# Designing a nanobody against a BrnT family toxin

The target is a BrnT family toxin from Acetobacteraceae.

Target sequence: MDIEWDEAKRRSNIAKHGLDFIDADLIFLGEHKIAQARTVSCEERWLATGMIHGLRAAVIFTMRGQTVRIISLRRSRHGE

Starting nanobody: QVQLQESGGGLVQAGGSLRLSCAASGRTLSTLTVAWFRQTPGKEREFVAAIRAGDDTPLYADSVKGRLTISRGNAKNTVSLQMNVLKPDDTAVYYCAARVASETSLKTYWGQGTQVTVSS

Here is the predicted structure of the unmutated complex.
């Protein structure tokens, strides 16, 4: 499973949340839960939650064929 | 591009040990996240272990915690998987995978696999 992102969004995500999209791979490689999020611009969004270095985190993504496209990466919220 | 070759598979009795090795050419592994997956016929590849780029943080699937150890052999450009207390359920083809980052992506390069067979 390949992963892609917009580089400007990666940099803004680091500035905003302190989390790098490269580290989202740790969520997908480890134990995680996936839930469907709202569709945006006719494209389904998904949320995966898991651990990045002991921090519970959530990655918001879409599927482009077999490739995961990352939209954002943040700390998990309560109930996620 | 990176080319990966697994080695160290074979037949072993339950309770035994094997050491798998993943050797790379075309690129060094020392700066890459490297993972091991395994696959039995008719199933999807299952994550086993990974060693993270940068800080070498290991990650293990729950099914193998306490029995497997992943490590780097930077002088030989390898990543190894020490497998102890092997069980028949560990029988699978084991694949090495390297994650190569660019500005916009992580791409996965796979080895050809090595068979591990654990007899009772």
């Amino acid at each position: 499973m390949d992963i892609e992102w917009d580089e400007a969004k990666r940099r803004s995500n680091i500035a905003k949340h302190g989390l790098d999209f490269i580290d989202a791979d740790l969520i997908f490689l480890g134990e995680h839960k996936i839930a469907q999020a709202r569709t945006v611009s006719c494209e389904e969004r998904w949320l995966a939650t898991g651990m990045i270095h002991g921090l519970r985190a959530a990655v918001i993504f879409t599927m482009r064929g077999q490739t995961v496209r990352i939209i954002s990466l943040r700390r998990s919220r309560h109930g996620e | 591009q990176v080319q990966l070759q697994e080695s160290g598979g074979g037949l072993v009795q339950a309770g035994g040990s094997l050491r798998l090795s993943c050797a790379a050419s075309g690129r060094t592994l020392s700066t890459l996240t490297v993972a091991w997956f395994r696959q039995t016929p008719g199933k999807e590849r299952e994550f086993v272990a990974a060693i993270r780029a940068g800080d070498d943080t290991p990650l293990y699937a729950d099914s193998v915690k306490g029995r497997l150890t992943i490590s780097r052999g930077n002088a030989k450009n390898t990543v190894s998987l020490q497998m102890n207390v092997l069980k028949p359920d560990d029988t699978a083809v084991y694949y090495c995978a390297a994650r190569v980052a660019s500005e916009t992506s992580l791409k996965t390069y796979w080895g050809q696999g090595t068979q591990v067979t654990v007899s009772s």

The structures and the changes in binding described here are all computed; none has been measured.

## 1. R52->S, L59->M, K107->H

Binder residues are numbered sequentially along the chain. R52 and L59 sit in CDR2, K107 in CDR3. R52 forms a salt bridge with the target's D23, packs against L26 and H53, and hydrogen-bonds to H53. L59 packs on the target's L29, and K107 on its D2. Scored against the starting design, this variant is predicted to bind worse, so the starting design remains the working design. The model doesn't settle on a reliable placement for the new side chains. Serine has no charge to offer D23, which probably hurts, but the three swaps can't be separated.

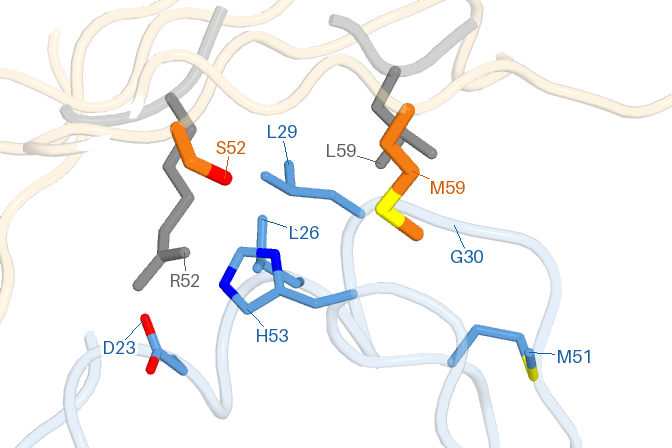
R52->S and L59->M near the target's D23, L26, L29 and H53, with old side chains gray, new ones orange and target residues blue. Dashes in these pictures mark polar contacts in a single prediction; a bond that most other predictions lack is treated as absent in the text.

## 2. L106->I

L106, in CDR3, pairs backbone to backbone with the target's I3 and packs its side chain on I3, W5 and D25. The predicted outcome of L106->I for engagement of the target is an improvement, and I106 enters the working design. The backbone pairing stays, and the side chain now also reaches the target's I22. This is a single swap, so the gain belongs to it. Isoleucine is as greasy as leucine but branched differently, and that shape probably suits this apolar patch better.

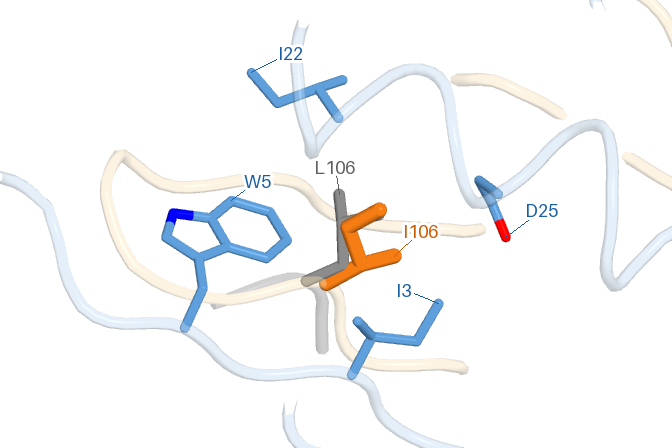
L106->I beside the target's I3, W5, I22 and D25.

## 3. L59->F, T104->S, T108->N

In the working design, L59 makes only marginal contact with the target's L26. T104, in CDR3, pairs backbone to backbone with W5. T108 uses its side chain to hydrogen-bond to the backbone of M1, and its own backbone to hydrogen-bond to D2. Checked in silico, the triple swap looks like a binder downgrade, and the working design stands. F59 packs on L26, and S104 keeps its pairing while packing on W5. N108, however, is left with only glancing contact to M1 and D2. Losing those hydrogen bonds is the likeliest cost, though the swaps were not tested apart.

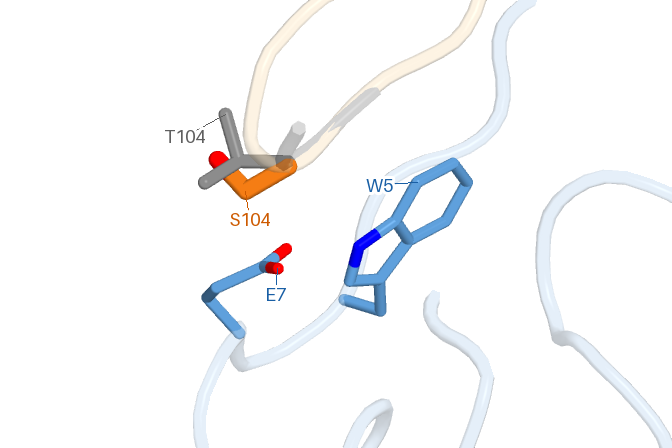
T104->S, with the target's W5 and E7.

## 4. S102->V

S102, in CDR3, lies at the edge of the interface, just within reach of the target's W5 and I22. If we introduce valine here, the prediction is steady binding, about the same as before, and the swap is not carried forward. V102 has no lasting contact with the target. The neighboring T104 gains packing on W5, while E103 loses the hydrogen bond its backbone made to W5. These small changes may simply offset each other.

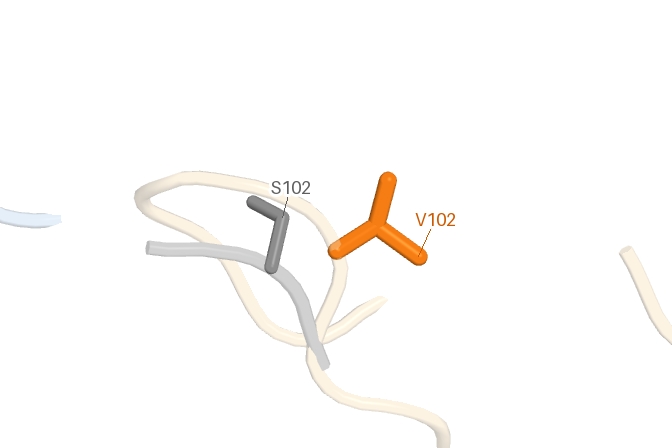
S102->V, with no target residue close enough to be drawn.

## 5. A53->R, D55->Y

Both residues are in CDR2, and neither has a steady contact with the target. For A53->R with D55->Y, predicted binding to the target is higher, and both swaps join the working design. R53 forms a salt bridge with the target's D23. Y55 packs on L26 and H53, and its side chain hydrogen-bonds to the backbone of H53. Elsewhere, A101 now packs on I22. A positive charge facing an acidic residue and an aromatic ring on a mixed surface both make chemical sense, but the pair was tested together and the credit can't be divided.

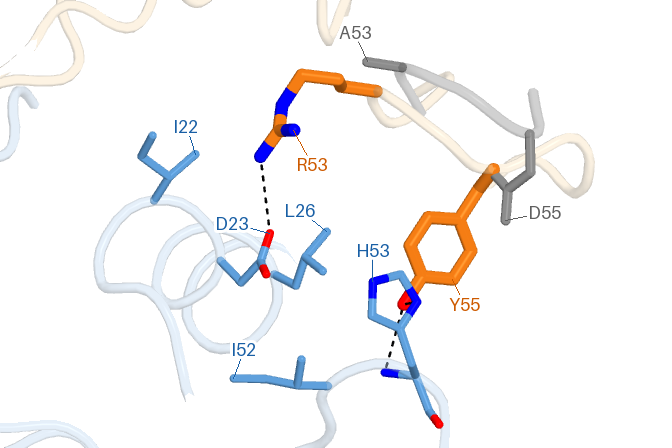
A53->R and D55->Y near the target's I22, D23, L26 and H53, with the old binder laid onto the new pose.

## 6. R53->M, A101->M, I106->T

R53 holds its salt bridge with D23, A101 packs on I22, and I106 pairs with the backbone of I3 while packing on I3, W5, I22 and D25. According to the prediction, the triple swap makes the binder worse at holding the target, and the working design is kept. The pose shifts. M53 finds no steady contact, although the neighboring R52 takes over the salt bridge with D23. M101 packs on W5 and I22. T106 keeps the backbone pairing but packs only on W5. Threonine's smaller, more polar side chain probably gives up apolar contact, and I106->T may carry part of the loss.

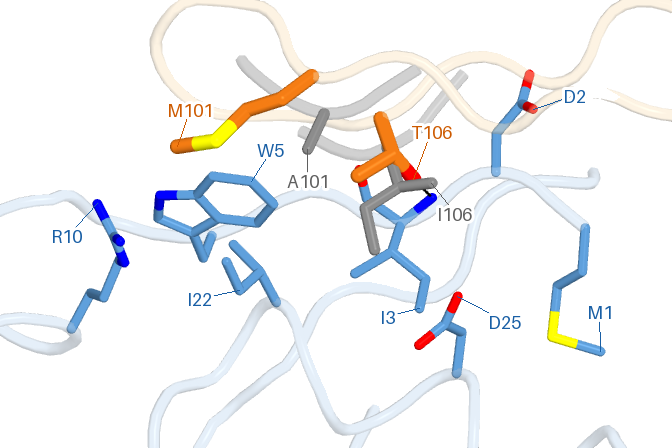
A101->M and I106->T among the target's I3, W5, I22 and D25.

## 7. S105->K, T108->H

S105, in CDR3, sits lightly against the target's I3, E4 and W5, while the backbone of T108 hydrogen-bonds to D2. Scored against the working design, this variant is judged far worse in predicted binding, and neither swap is kept. The model gives no trustworthy position for K105 or H108, so contacts can't explain the size of the drop. Both replacements are bulkier than the originals, and crowding is one possible reason.

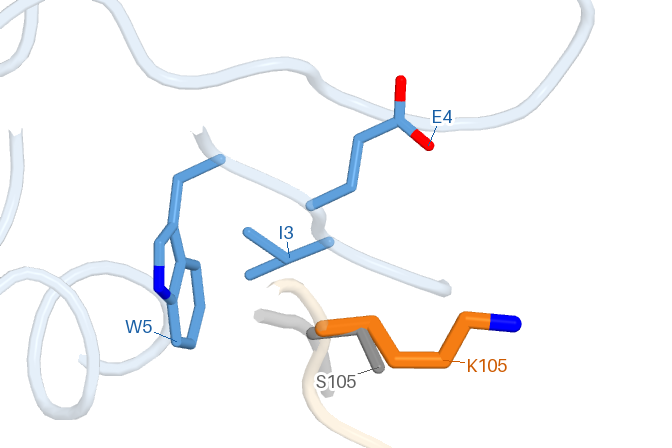
S105->K, with the target's I3, E4 and W5.

## 8. T57->E, S105->G

T57, in CDR2, has no steady contact with the target, and S105 has only its light touch on I3, E4 and W5. The outcome of T57->E with S105->G for engagement of the target is a predicted improvement, and both become part of the working design. Yet the contacts at the two positions hardly change: E57 still meets nothing steadily, and G105 rests where S105 did. The one difference is that E103 no longer sits close to the target's E7, a pair of like charges. Relief from that repulsion may help, but the contacts leave most of the gain unexplained.

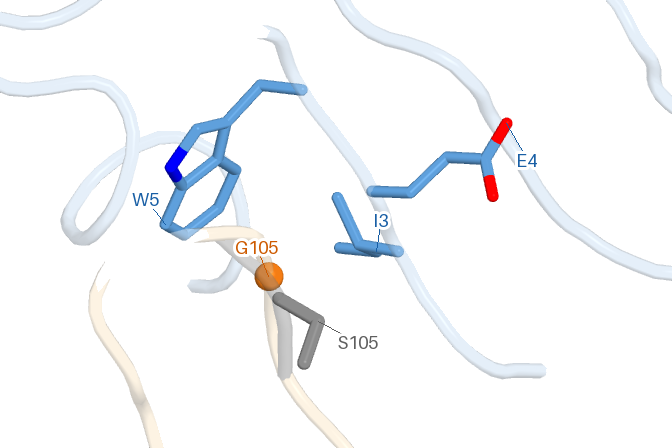
S105->G, with the target's I3, E4 and W5.

## 9. T33->I, L59->I, G105->A

T33, in CDR1, and L59 both pack on the target's L29, and G105 lies lightly against I3, E4 and W5. Checked in silico, this variant looks like a binder downgrade, and the working design is unchanged. I33 keeps its packing and A105 its light contact, but I59 loses its hold on L29. Nearby, R52 no longer packs on L26 or L29, and Y55 loses its hydrogen bond to the backbone of H53. Weaker CDR2 contact is the likely reason, whichever swap sets it off.

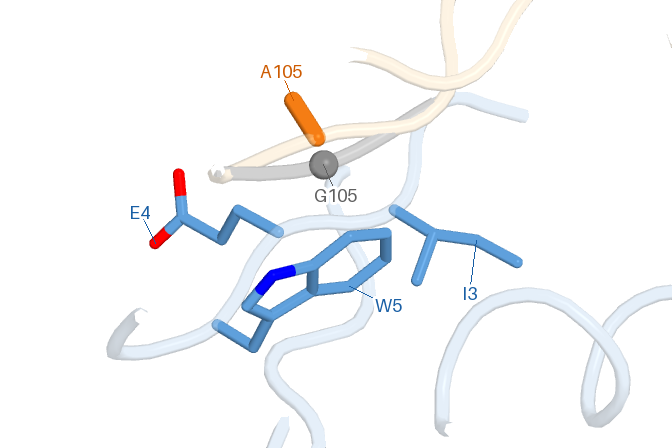
G105->A, with the target's I3, E4 and W5.

## 10. Y55->N

Y55 packs on the target's L26 and H53, and its side chain hydrogen-bonds to the backbones of M51 and H53. If we introduce asparagine here alone, the prediction is looser binding, so Y55 stays. N55 makes only slight contact with H53, and R52 loses its packing on L29. Asparagine is small and has no aromatic ring, so it probably can't replace the surface that tyrosine covers in this setting.

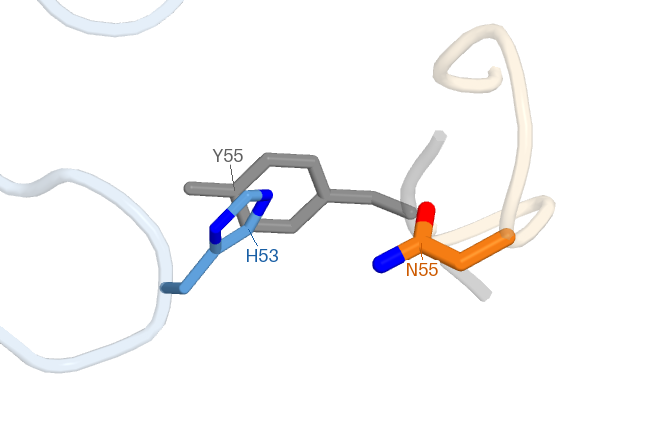
Y55->N by the target's H53, with the old binder laid onto the new pose.

## 11. T33->S, Y55->Q

T33 packs on L29, and Y55 has the same contacts as before. For T33->S with Y55->Q, predicted binding to the target is steady, and the working design is not updated. Both new side chains hold on less well: S33 grazes D25 and L29, and Q55 grazes L26 and H53. In exchange, the R52 side chain hydrogen-bonds to the backbone of L26, and R99 packs on L29. Those gains may make up for the losses, even though E103 is again close to the like-charged E7.

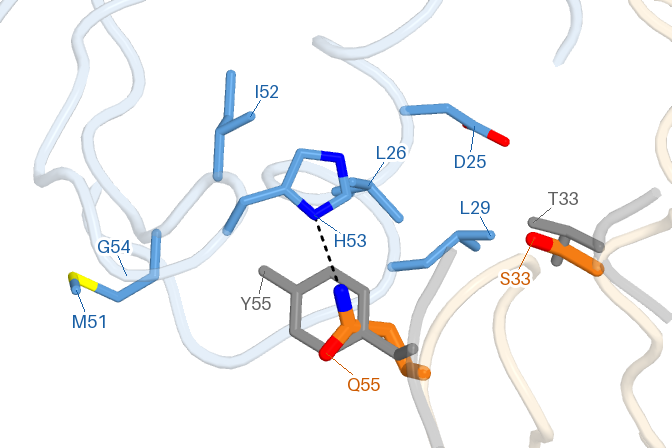
T33->S and Y55->Q near the target's D25, L26, L29 and H53.

## 12. R99->V, I106->L, T108->N

R99, in CDR3, packs on D25, forms a salt bridge with it, and hydrogen-bonds through its side chain to the backbone of M1. I106 has its backbone pairing and apolar packing, and the backbone of T108 hydrogen-bonds to D2. According to the prediction, this variant is worse at holding the target, and the working design stays. The binder adopts a different pose. V99 packs on F28 and L29, L106 on I3, D25, F28 and V68, and N108 on F28, with hydrogen bonds to the backbones of F28 and L29. Valine can't pair with the acidic D25, and L106 has lost its backbone pairing. Either could contribute.

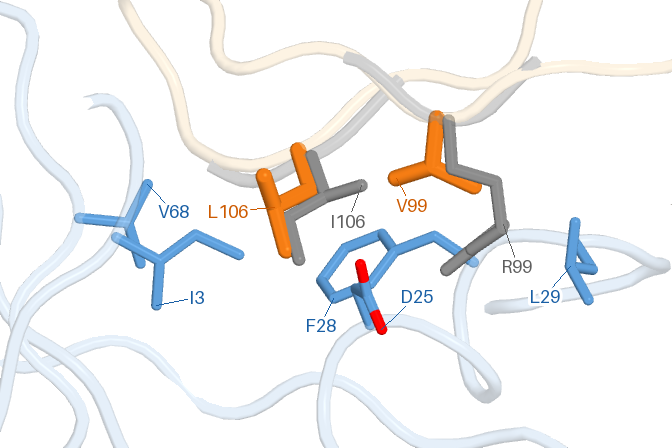
R99->V and I106->L near the target's D25, F28, L29 and V68, with the old binder laid onto the new pose.

## 13. R52->A, Y55->N, R99->N

R52 packs on L26 and L29. Y55 packs on L26 and H53 and hydrogen-bonds to the backbones of M51 and H53. R99 holds D25 by its salt bridge and also reaches M1. Scored against the working design, this variant is judged far better in predicted binding, and all three swaps are carried forward. A52 still packs on L26, N55 hydrogen-bonds to H53, and N99 hydrogen-bonds to D25. The framework residues F37 and F47 now pack on L29, while R53 trades its salt bridge with D23 for a hydrogen bond to the backbone of I22. Y55->N was predicted to be harmful alone, so its value seems to depend on its companions. Smaller side chains may let the framework come closer, but no single swap can take the credit.

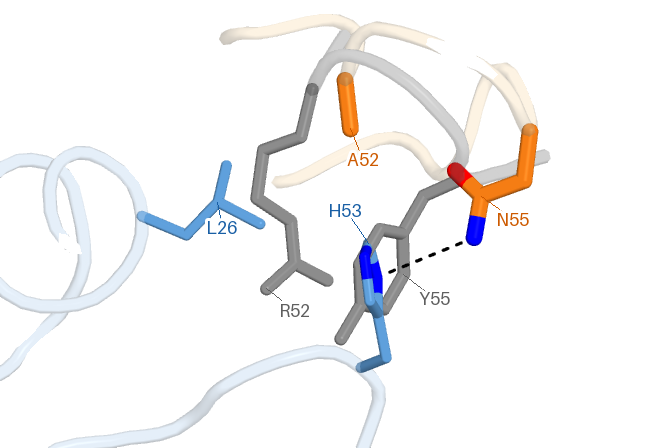
R52->A and Y55->N near the target's L26 and H53, with the old binder laid onto the new pose.

## 14. P58->T, E103->T

P58, in CDR2, has no steady contact, and E103 touches W5 through a backbone hydrogen bond. The predicted outcome of P58->T with E103->T for engagement of the target is no change, and neither is adopted. T103 keeps the hydrogen bond, as expected for one made by the backbone. E57 gains a side-chain hydrogen bond to the backbone of H53, while R53 loses its packing on I22, which may balance out.

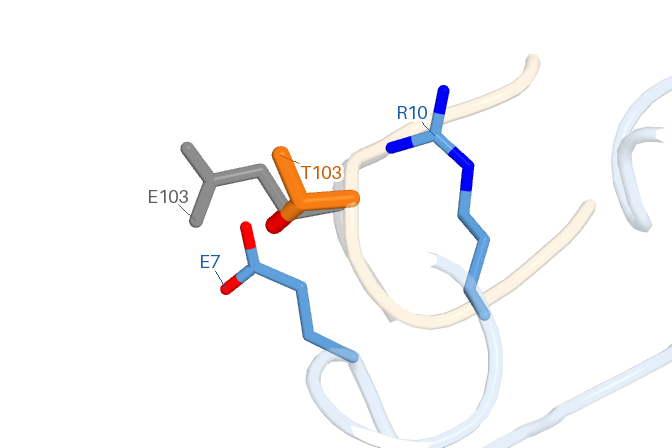
E103->T, with the target's E7 and R10.

## 15. E57->L, I106->T

E57 now hydrogen-bonds to H53, and I106 fills its usual place against I3, W5, I22 and D25. Checked in silico, the double swap looks like a severe binder downgrade, and the working design is retained. L57 only skims H53 and G54. T106 keeps its backbone pairing but packs on W5 alone. New contacts from R53 to D23 and from N55 to H53 don't rescue it. Leucine's side chain can't hydrogen-bond, and threonine is less greasy than isoleucine, so both swaps plausibly cost something.

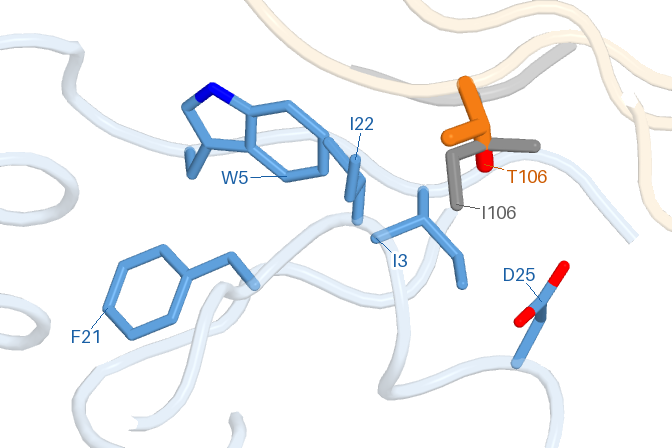
I106->T among the target's I3, W5, I22 and D25.

## 16. E103->M, G105->I

E103 offers its backbone to W5, and G105 lies lightly on I3, E4 and W5. If we introduce both swaps, the prediction is looser binding, and they are left out. On paper the contacts grow: M103 keeps the hydrogen bond and packs on E7, and I105 packs on E4. The contacts therefore don't explain the loss. Greasy side chains against acidic residues may be a poor match.

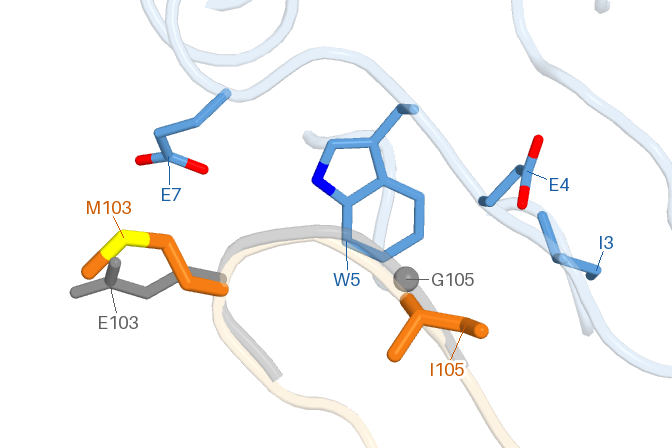
E103->M and G105->I near the target's E4, W5 and E7.

## 17. N99->R, E103->Q, I106->V

N99 hydrogen-bonds to D25, E103 uses its backbone to hold W5, and I106 packs on I3, W5, I22 and D25. For this triple swap, predicted binding to the target is far lower, and the working design is untouched. R99 regains the salt bridge with D25 and the hydrogen bond to the backbone of M1. Q103 keeps its hydrogen bond and packs on E7. V106 keeps its pairing but no longer packs on I22 or D25. Meanwhile R53 gives up its own salt bridge with D25 and turns to D23. Two arginines probably compete for one acidic residue here, although the smaller V106 may also contribute.

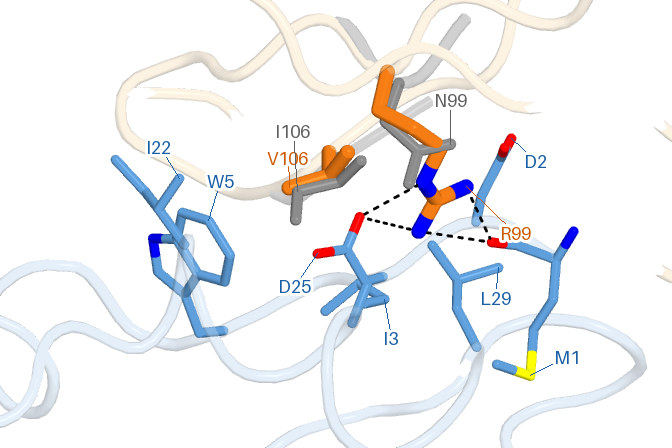
N99->R and I106->V near the target's M1, I3, I22 and D25.

## 18. R53->Y, S102->E, E103->L

R53 packs on I22, hydrogen-bonds to its backbone, and forms a salt bridge with D25. S102 barely reaches W5, and E103 holds W5 through its backbone. According to the prediction, this variant is far worse at holding the target, and none of it is kept. The binder moves to a different pose, where Y53 only brushes M1, I3 and I22, E102 lies near M63, G65 and Q66, and L103 packs on G65 and Q66. Tyrosine has no positive charge for D25, a likely part of the loss.

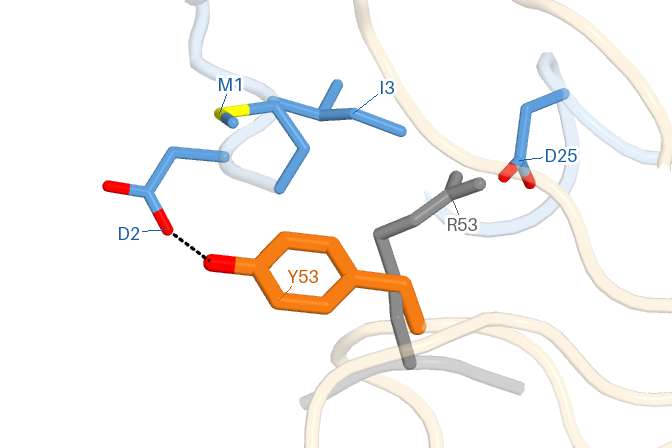
R53->Y near the target's M1, D2, I3 and D25, with the old binder laid onto the new pose.

## 19. G105->S, I106->L

G105 makes light contact with I3, E4 and W5, and I106 has its full set of contacts. Scored against the working design, this variant is judged worse in predicted binding, and the working design stays. S105 packs on E4, and L106 keeps every contact I106 had. R53 gains a salt bridge with D23, but A101 loses its packing on I22. The listed contacts don't settle the matter, though the result agrees with the earlier single swap, in which isoleucine was favored over leucine at 106.

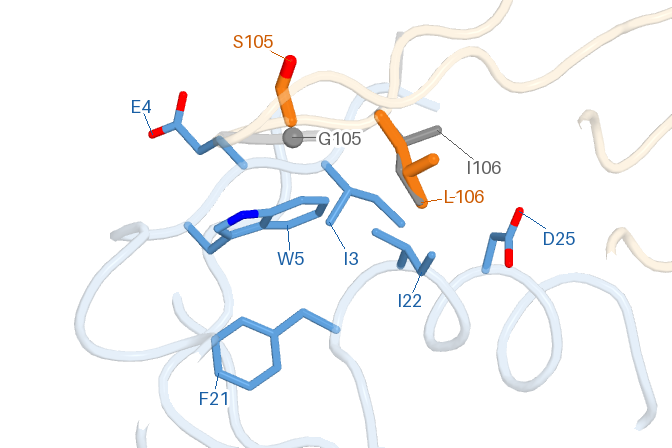
G105->S and I106->L near the target's E4, W5, I22 and D25.

## The best design

The overall best is the variant that brought in R52->A, Y55->N and R99->N, on top of the earlier L106->I, A53->R, T57->E and S105->G. It is predicted to bind far better than the starting nanobody.

Final sequence: QVQLQESGGGLVQAGGSLRLSCAASGRTLSTLTVAWFRQTPGKEREFVAAIARGNDEPLYADSVKGRLTISRGNAKNTVSLQMNVLKPDDTAVYYCAANVASETGIKTYWGQGTQVTVSS

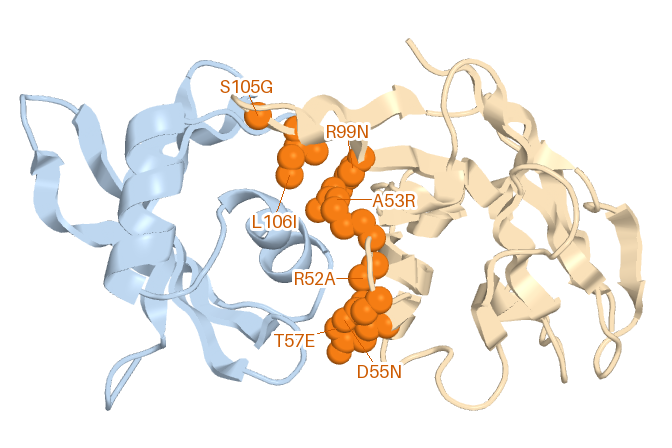
The whole final complex, with the target pale blue, the binder pale orange and the side chains that differ from the start as orange spheres.

## What this target wants from a binder

The predictions favor a CDR3 strand that pairs with the target's first residues, with a compact, greasy side chain at its center. Position 106 is the clearest case: isoleucine beats leucine when tested alone, and every variant that replaces it with threonine, valine or leucine loses, though always with other swaps alongside. T104 and T108 support the strand with backbone hydrogen bonds to W5 and D2, and replacing T108 appears only in losing variants.

The acidic pair D23 and D25 favors a positive charge from CDR2. Arginine at 53 arrives in a winning variant, and methionine or tyrosine there appears only in losing ones. With R53 in place, a small polar asparagine at 99 looks preferable to a second arginine, though no variant isolates it.

Around H53, the predictions favor polar side chains able to hydrogen-bond, such as N55 and E57. Asparagine at 55 depends on context, since it loses to tyrosine until 52 and 99 change too. Alanine at 52 belongs to that same group. L29 wants greasy partners, here F37 and F47 from the framework.

At 105, glycine is the safest choice: lysine, alanine, isoleucine and serine all appear in losing variants, though never alone. Position 103 works mainly through its backbone, so threonine is tolerated, while greasy replacements there coincide with losses. What to avoid, then, is bulk at 105, a polar or shortened side chain at 106, and the loss of the positive charge at 53.